Editing a minibinder against a Flavobacteriaceae TPR domain protein

The target is a TPR (tetratricopeptide repeat) domain protein from Flavobacteriaceae, and the sequence shown may be just one domain of it.

Target sequence: MKTKITLLLTLLFVGGANIGFAQQDEECMSKLSIFHEYVKSKNYDAAYEPWMAVRNKCPKFNNAIYIDGEKILEDKIDKLEGAAKLPFVNDLLKLWEERAEHFASKTPTGKYGAMACQLKYDNRDILNLDNAALYACYDEIYKADKDNFTNPQSLYTYFSLMVDLYDAKQKTAAELFNKYDDVVEKIEDEVKNTSEKLNTLIAKEDAGTELTKKERSV

The site is mostly helical. It runs from an aromatic patch around Phe159, Phe177 and Tyr180, past Val191 and Leu198, to the charged Lys204 and Glu205. The binder has 88 residues and meets the site mainly through its first helix.

Starting binder: MEEDDDEIRRIATRIFRRIRRRMRKALGELIEFLIVLIIIQNFFLKKVERKDDDGEDDPEARRFARRLRRSLKKDKELIKKLIKLMRR

Predicted complex (target, then binder):
């Protein structure tokens, strides 16, 4: 009797929770399908409202919220000039923070932190950010997760800010030379890593070609 | 049996197409890194050369500048080869 009651209550609890999740999943899946199709066809204006609805209601539902949301907000920023960009620049920065919160394993700090610093740099006039603040943004991310700080433009901008601070007497020659050595070594490591990936892909293509030739010999 | 051979051929075609797409991406990334490296090296070389022109003769700086010019030449030749491969 107690065992049957416990099993029945367990089944009811699991069933009730599943019904709630299924209903929420269906609504968010439908709206996600809508905004994803609009993004695929580059209709970012039509994607915005269904995307925001899923982002607000179901922020943990699917990483496509953040992948497509980045494209939607970038399109809005690209179509605007000056201070009109501010709401969307700020929202894109917020979107990457939300991605890091909800999909941490798919959001390496070095990569997305550098993207955030680069967005701030590109919009530094309307954000009222000086070179010292921008350098600190990159330097914090670089030190925290250097392995994932791999975007070539971000590495360039990071070093260029050190040069600007040196020219402004805010950094010493020793700091400049040390950062040069650091960034050049990082870039050389990335050249090695990318070359190894390319060599592996060439070897796979060659192996597949040899197999195709053997299949033709009969 | 021959339908299995057609299936294998379709799978192989998809795999080769995927590999070539990844190769183009890796080649593009490599070119981007080399461009950034060349820009940084050239910028720093100009700073070292300007210091030398100002009469601050430094044998270590001149030796560093020679190494940097050599690296720049090598990297520029490599990027030209990689751009040629990317156009295929």
């Amino acid at each position: 009797m107690k065992t049957k009651i416990t099993l029945l209550l367990t089944l009811l609890f699991v069933g009730g929770a599943n019904i709630g999740f299924a209903q929420q999943d269906e609504e968010c899946m439908s709206k996600l399908s809508i905004f994803h199709e609009y993004v695929k066809s580059k209709n970012y204006d039509a994607a915005y409202e269904p995307w925001m609805a899923v982002r607000n209601k179901c922020p943990k539902f699917n990483n496509a919220i953040y992948i497509d949301g980045e494209k939607i907000l970038e399109d809005k920023i690209d179509k605007l000039e000056g201070a009109a960009k501010l709401p969307f620049v700020n929202d894109l920065l917020k979107l990457w923070e939300e991605r890091a919160e909800h999909f941490a394993s798919k959001t390496p700090t070095g990569k997305y932190g550098a993207m955030a610093c680069q967005l701030k740099y590109d919009n530094r006039d309307i954000l009222n950010l000086d070179n010292a603040a921008l350098y600190a943004c990159y330097d914090e991310i670089y030190k925290a997760d250097k392995d994932n700080f791999t975007n070539p433009q971000s590495l360039y901008t990071y070093f260029s800010l050190m040069v600007d601070l040196y020219d402004a007497k805010q950094k010493t020659a020793a700091e400049l030379f040390n950062k040069y050595d650091d960034v050049v070594e990082k870039i050389e490591d990335e050249v090695k890593n990318t070359s190894e990936k390319l060599n592996t892909l060439i070897a796979k293509e060659d192996a597949g070609t040899e197999l195709t030739k053997k299949e033709r010999s009969v | 049996m021959e339908e299995d051979d057609d299936e294998i051929r379709r799978i192989a075609t998809r795999i080769f197409r995927r590999i070539r797409r990844r190769m183009r991406k890796a080649l593009g990334e490599l070119i981007e890194f080399l461009i950034v490296l060349i820009i940084i090296q050239n910028f720093f070389l100009k700073k070292v050369e300007r210091k030398d022109d100002d009469g601050e003769d430094d044998p270590e700086a001149r030796r560093f500048a020679r190494r940097l010019r050599r690296s720049l030449k090598k990297d520029k030749e490599l990027i030209k080869k990689l751009i040629k491969l990317m156009r295929r």

Each step edits the binder and is compared with the parent, the best design so far. All structures and binding effects here are computed, and confirming them would take experiments.

Q: What does Leu30Ile do?

A: The modelled interface is about as good as before. In the first helix, Leu30 lies against the target's Val191 and Thr194, while isoleucine shifts to Thr194 and Ser195. Either hydrophobic shape seems to fit, and the parent stays.

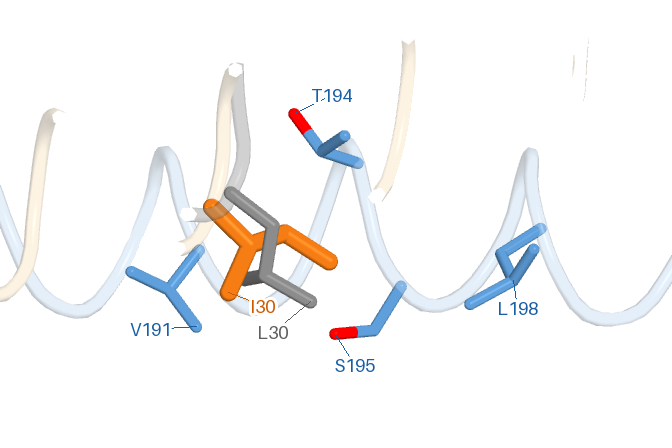
Leu30Ile near target Val191, Thr194 and Ser195, with the old side chain gray, the new one orange and target residues blue. Dashes in these pictures mark polar contacts in a single prediction; the text goes by what most predictions agree on, which may be fewer bonds.

Q: How does Glu29Asp + Leu30Arg + Leu34Asn fare?

A: The design is far less likely to bind, by the model, and is dropped. Glu29 pairs with the target's Lys197, and both leucines cover its Val191. The variant has no reliable placement, so its contacts are unknown. Putting charged and polar groups on that hydrophobic surface is a plausible cause.

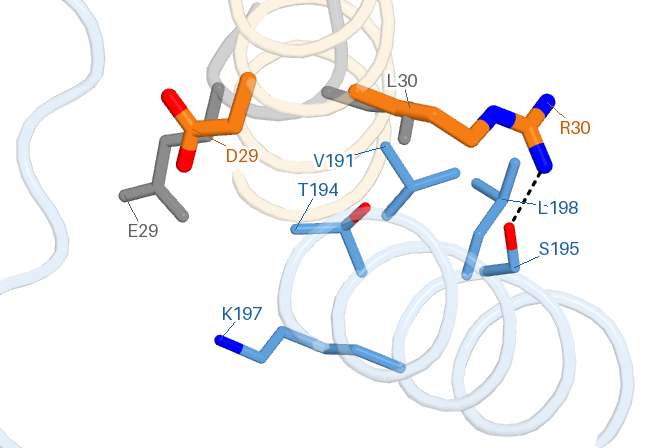
Leu30Arg and Glu29Asp near target Val191, Thr194 and Lys197.

Q: What happens with Phe44Met?

A: The modelled interface improves. Methionine keeps the ring's contacts with the target's Leu176, Phe177 and Tyr180 and adds Phe159, while the binder's Val48 now meets Phe177. A flexible chain probably settles among these aromatics more easily than a rigid ring. This becomes the parent.

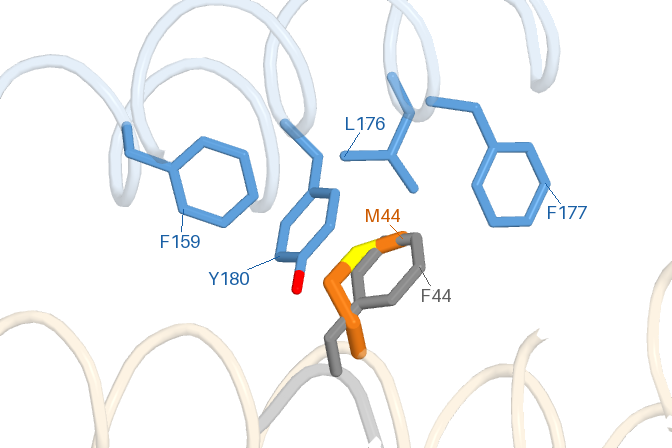
Phe44Met among target Phe159, Leu176, Phe177 and Tyr180.

Q: Does Val48Ala make a difference?

A: The predicted effect is neutral. Alanine gives up valine's contact with the target's Phe177, suggesting that this contact contributes little. Val48 stays.

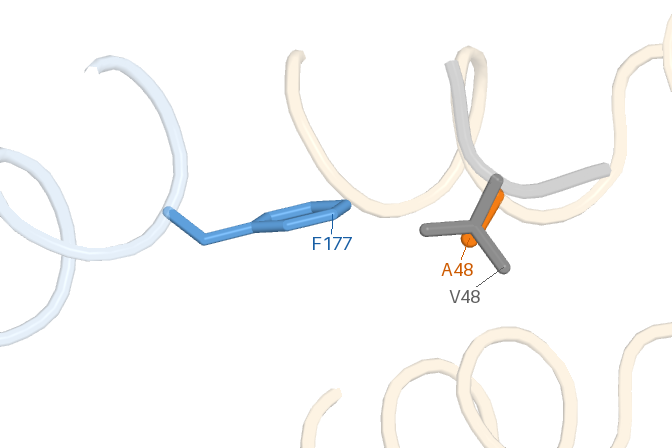
Val48Ala beside target Phe177.

Q: What about Phe16Leu + Ile19Arg + Leu30Met?

A: The modelled interaction holds steady. Leu16 loses the ring's contacts with the target's Glu205, Gly208 and Thr209, and the binder's Arg20 loses its salt bridge. Arg19 trades isoleucine's broader packing for a backbone hydrogen bond and contact with target Lys204, while Met30 sits much as isoleucine does. Gains and losses may cancel, and the parent stands.

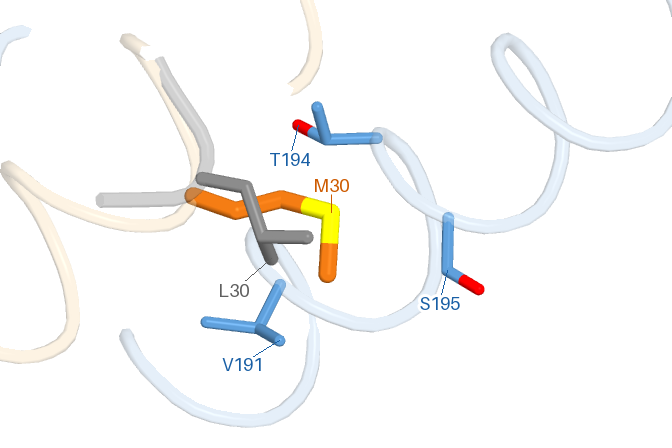
Leu30Met near target Val191, Thr194 and Ser195.

Q: Where does Glu32Ala + Phe33Ile + Phe64Glu lead?

A: Predicted binding is about the same, and the edits are left behind. Ala32 still touches the target's Pro152. Ile33 keeps Pro152 and Ile187 but loses Thr150 and Glu190. In the second helix, Glu64 only grazes target Phe177, where phenylalanine meets both it and Tyr180. Neither binder ring appears essential.

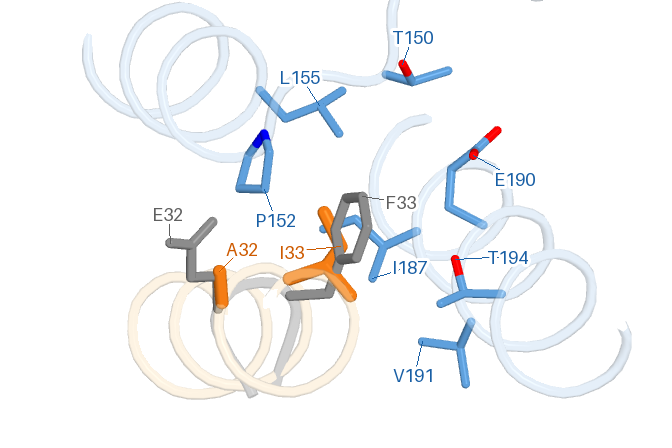
Phe33Ile and Glu32Ala near target Thr150, Pro152, Ile187 and Glu190.

Q: What comes of Arg22Met + Glu32Phe?

A: The model sees no real change. Met22 retains contact with the target's Leu201 and removes a positive charge near its Lys204. Phe32 adds target Gln153 to Pro152. These apparent gains bring no net benefit, so the parent remains.

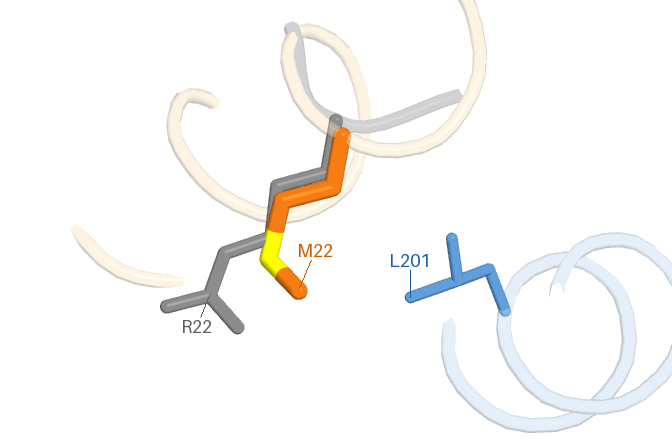
Arg22Met beside target Leu201.

Q: How does Ile19Asn turn out?

A: Its computed effect is negligible. Isoleucine rests on the target's Leu201, Lys204 and Glu205, whereas asparagine merely brushes the last two. Packing here seems dispensable, though Ile19 is retained.

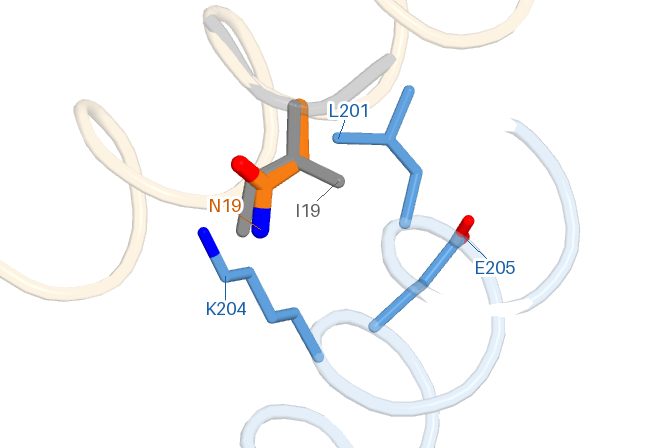
Ile19Asn near target Leu201, Lys204 and Glu205.

Q: And Leu30Tyr?

A: The modelled interface deteriorates, so leucine stays. Tyrosine touches the same target residues, Val191 and Thr194, but the binder's Met23 loses target Leu198. Since isoleucine and methionine are tolerated, the ring may be too bulky to sit comfortably.

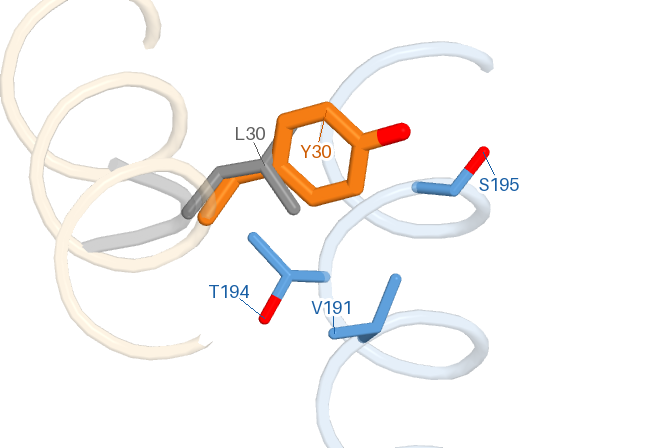
Leu30Tyr near target Val191, Thr194 and Ser195.

Q: What is the result of Glu32Met + Met44Phe + Lys47Asn?

A: The combination is computed to be strongly unfavorable and is discarded. Met32 still meets the target's Pro152, but restoring Phe44 forfeits the Phe159 contact. Asn47 loses lysine's salt bridge to target Asp167 and hardly reaches Tyr166. Step three already favors methionine at 44, and the broken charge pair probably adds to the cost.

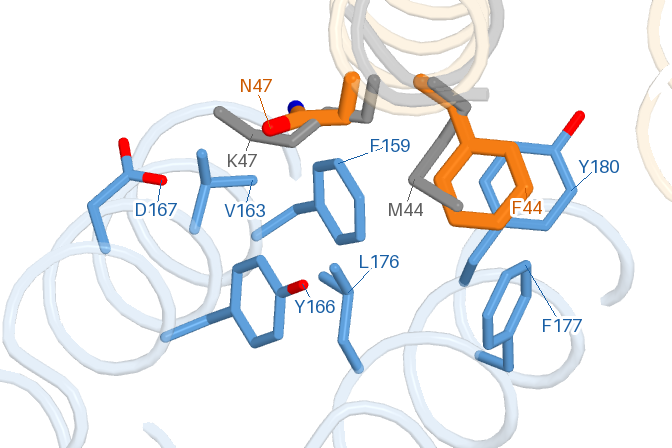
Met44Phe and Lys47Asn near target Phe159, Tyr166, Asp167 and Phe177.

Q: What does Ile40Val do?

A: Modelled binding is essentially unchanged. Valine is a carbon smaller yet still reaches the target's Phe159 and Tyr180, which may explain the tolerance. The parent keeps isoleucine.

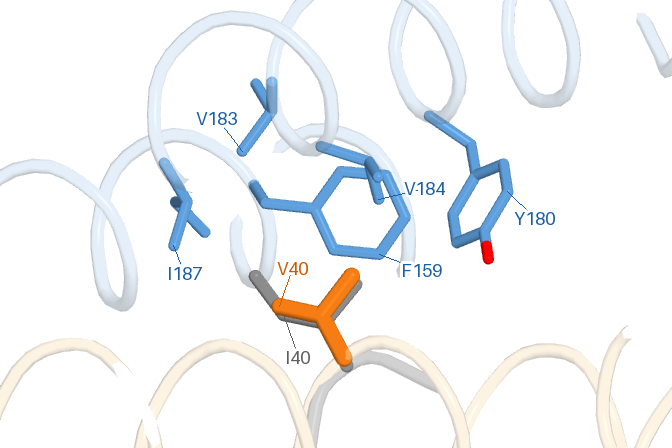
Ile40Val near target Phe159 and Tyr180.

Q: How does Phe16Met + Arg20Ile compare?

A: It is about as likely to bind, by the model, and is not adopted. Met16 keeps the target's Glu205 and Gly208 but loses Thr209, and Ile20 cannot form arginine's salt bridge with Glu205. As in step five, this end of the helix looks forgiving.

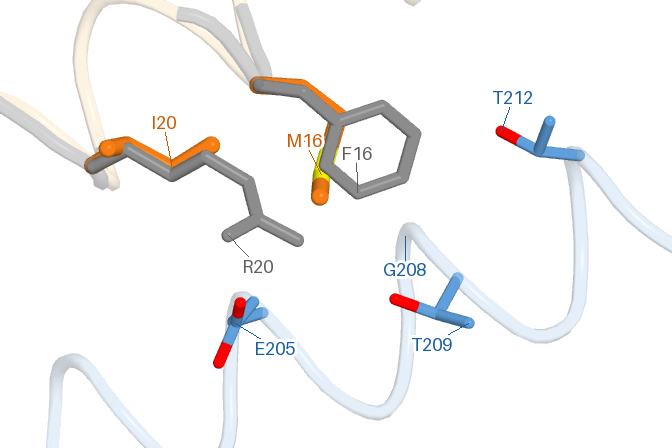
Phe16Met and Arg20Ile near target Glu205, Gly208 and Thr209.

Q: What follows from Met23Gln + Lys51Met?

A: The predicted effect is positive, and both edits enter the parent. Gln23 preserves methionine's packing on the target's Leu198 and Leu201, while its amide adds hydrogen bonds to the Leu201 backbone and to Glu205. Lys51 has no lasting contact, but Met51 lies against target Tyr166 and Phe177, a natural setting for a nonpolar chain. Either edit, or both, could be responsible.

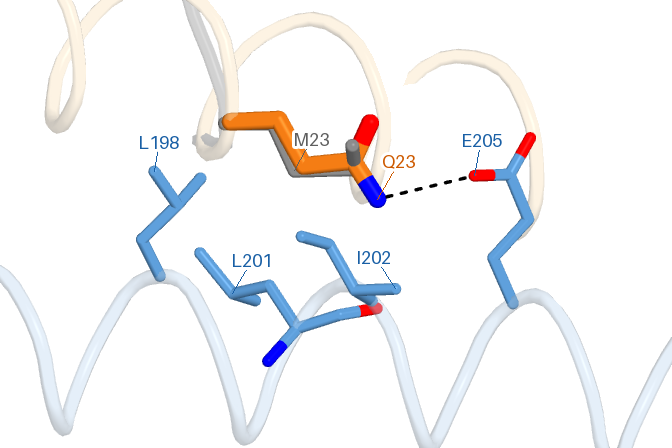
Met23Gln near target Leu198, Leu201 and Glu205.

Q: Does Lys47Arg matter?

A: The modelled interaction gets stronger. Arginine keeps the salt bridge to the target's Asp167 and also lies against Val163, Tyr166 and Leu176. Its longer reach and flat charged group probably let it pair and pack at once. Arg47 is carried forward.

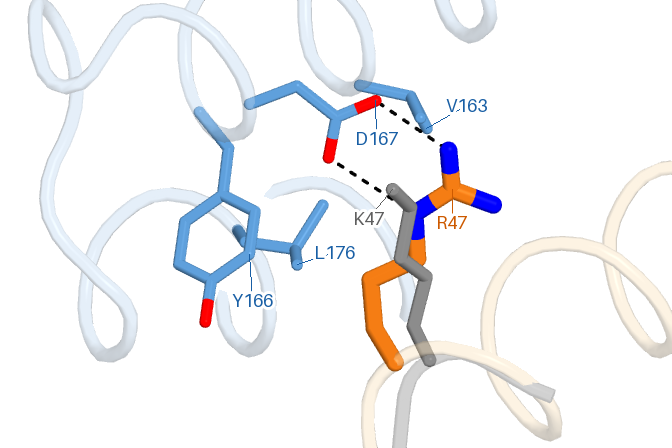
Lys47Arg near target Val163, Tyr166, Asp167 and Leu176.

Q: What about Arg22Gln + Ala26Ile + Phe33Leu?

A: The prediction stays level, and so the parent is kept. Gln22 still touches the target's Leu201, and Ile26 extends alanine's Leu198 contact to Thr194, Lys197 and Leu201. However, Leu33 loses target Thr150 and Ile187, and the binder's Glu29 parts from Lys197, perhaps offsetting the added packing.

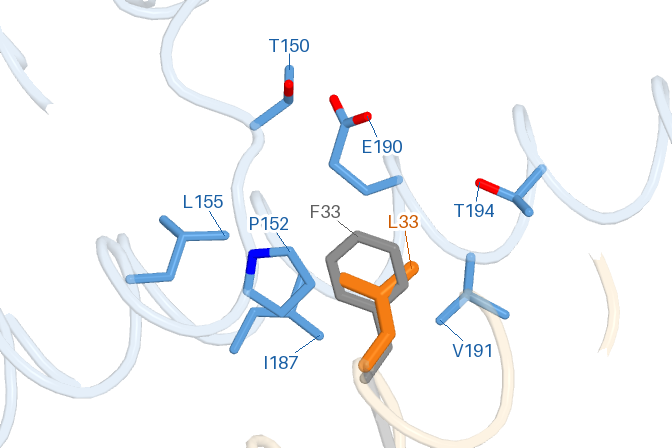
Phe33Leu near target Thr150, Pro152, Ile187 and Val191.

Q: How does Phe43Leu + Phe64Ala + Leu68Ile fare?

A: The trio is computed to be favorable and becomes the parent. Leu43 meets the target's Phe159, where phenylalanine touches Tyr156 and Val163. In the second helix, Ala64 keeps target Phe177 but loses Tyr180, which Ile68 touches just as leucine does. Smaller side chains may let the helices seat better, but the contacts alone do not explain the gain or single out an edit.

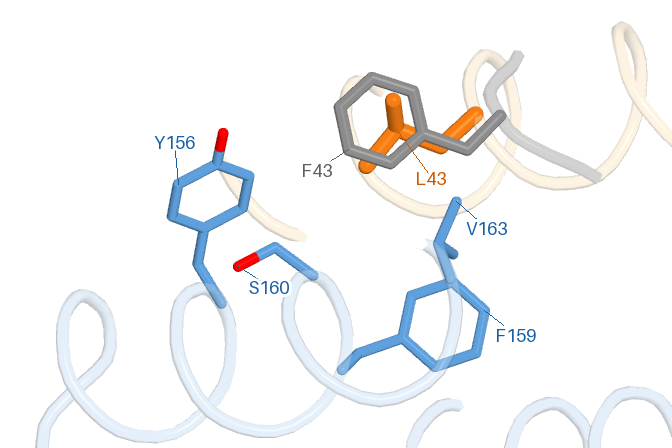
Phe43Leu near target Tyr156, Phe159 and Val163.

Q: What happens with Arg20Ala + Met44Val + Met51Trp?

A: The modelled interaction gets weaker, and the edits are set aside. Ala20 loses the salt bridge to the target's Glu205, and the shorter Val44 misses Leu176. Trp51 keeps methionine's contacts with target Tyr166, Ala173 and Phe177 and adds a hydrogen bond to Tyr166. Losing that bridge is tolerated earlier, so suspicion falls on valine's reach or tryptophan's bulk, though neither is tested alone.

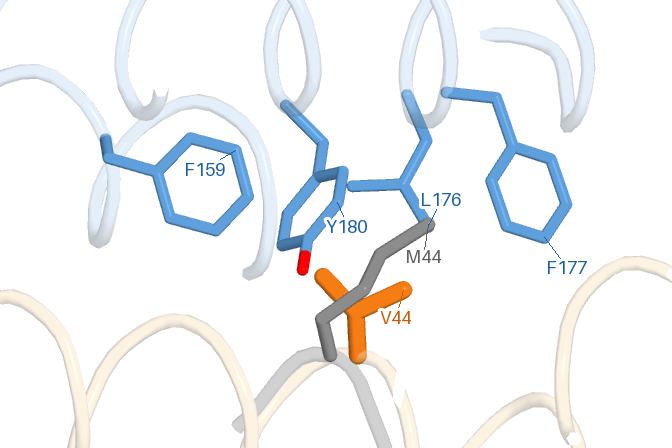
Met44Val among target Phe159, Leu176, Phe177 and Tyr180.

The best design overall comes from step sixteen and carries Met23Gln + Phe43Leu + Phe44Met + Lys47Arg + Lys51Met + Phe64Ala + Leu68Ile. The model places it confidently and finds it far more likely to bind than the starting design.

Final binder: MEEDDDEIRRIATRIFRRIRRRQRKALGELIEFLIVLIIIQNLMLKRVERMDDDGEDDPEARRAARRIRRSLKKDKELIKKLIKLMRR

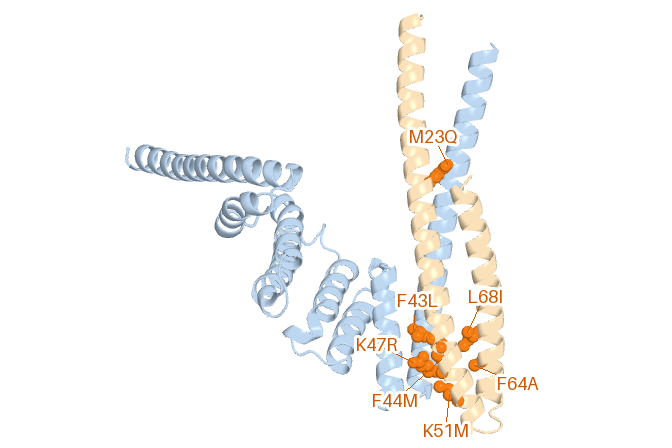
The final complex, with the target pale blue, the binder pale orange and side chains that differ from the start as orange spheres.

The predictions favor a long helix with a hydrophobic face fitted to the target's aromatic patch. The clearest preferences are a flexible methionine at binder position 44, reaching target Phe159, Leu176, Phe177 and Tyr180, and arginine at 47, pairing with Asp167 while packing beside it. Gln23 for hydrogen bonding and Met51 for nonpolar packing are supported as a pair, and Leu43, Ala64 and Ile68 as a group.

In the middle of the helix, the predictions favor medium aliphatic side chains at binder positions 30 and 40 and are consistent with keeping Leu34 over target Val191. Positions 16, 19, 20, 22, 32, 33 and 48 look more permissive. They argue against tyrosine at 30 and phenylalanine at 44 and, with less certainty, against charged or polar groups over Val191 or a short neutral side chain facing Asp167.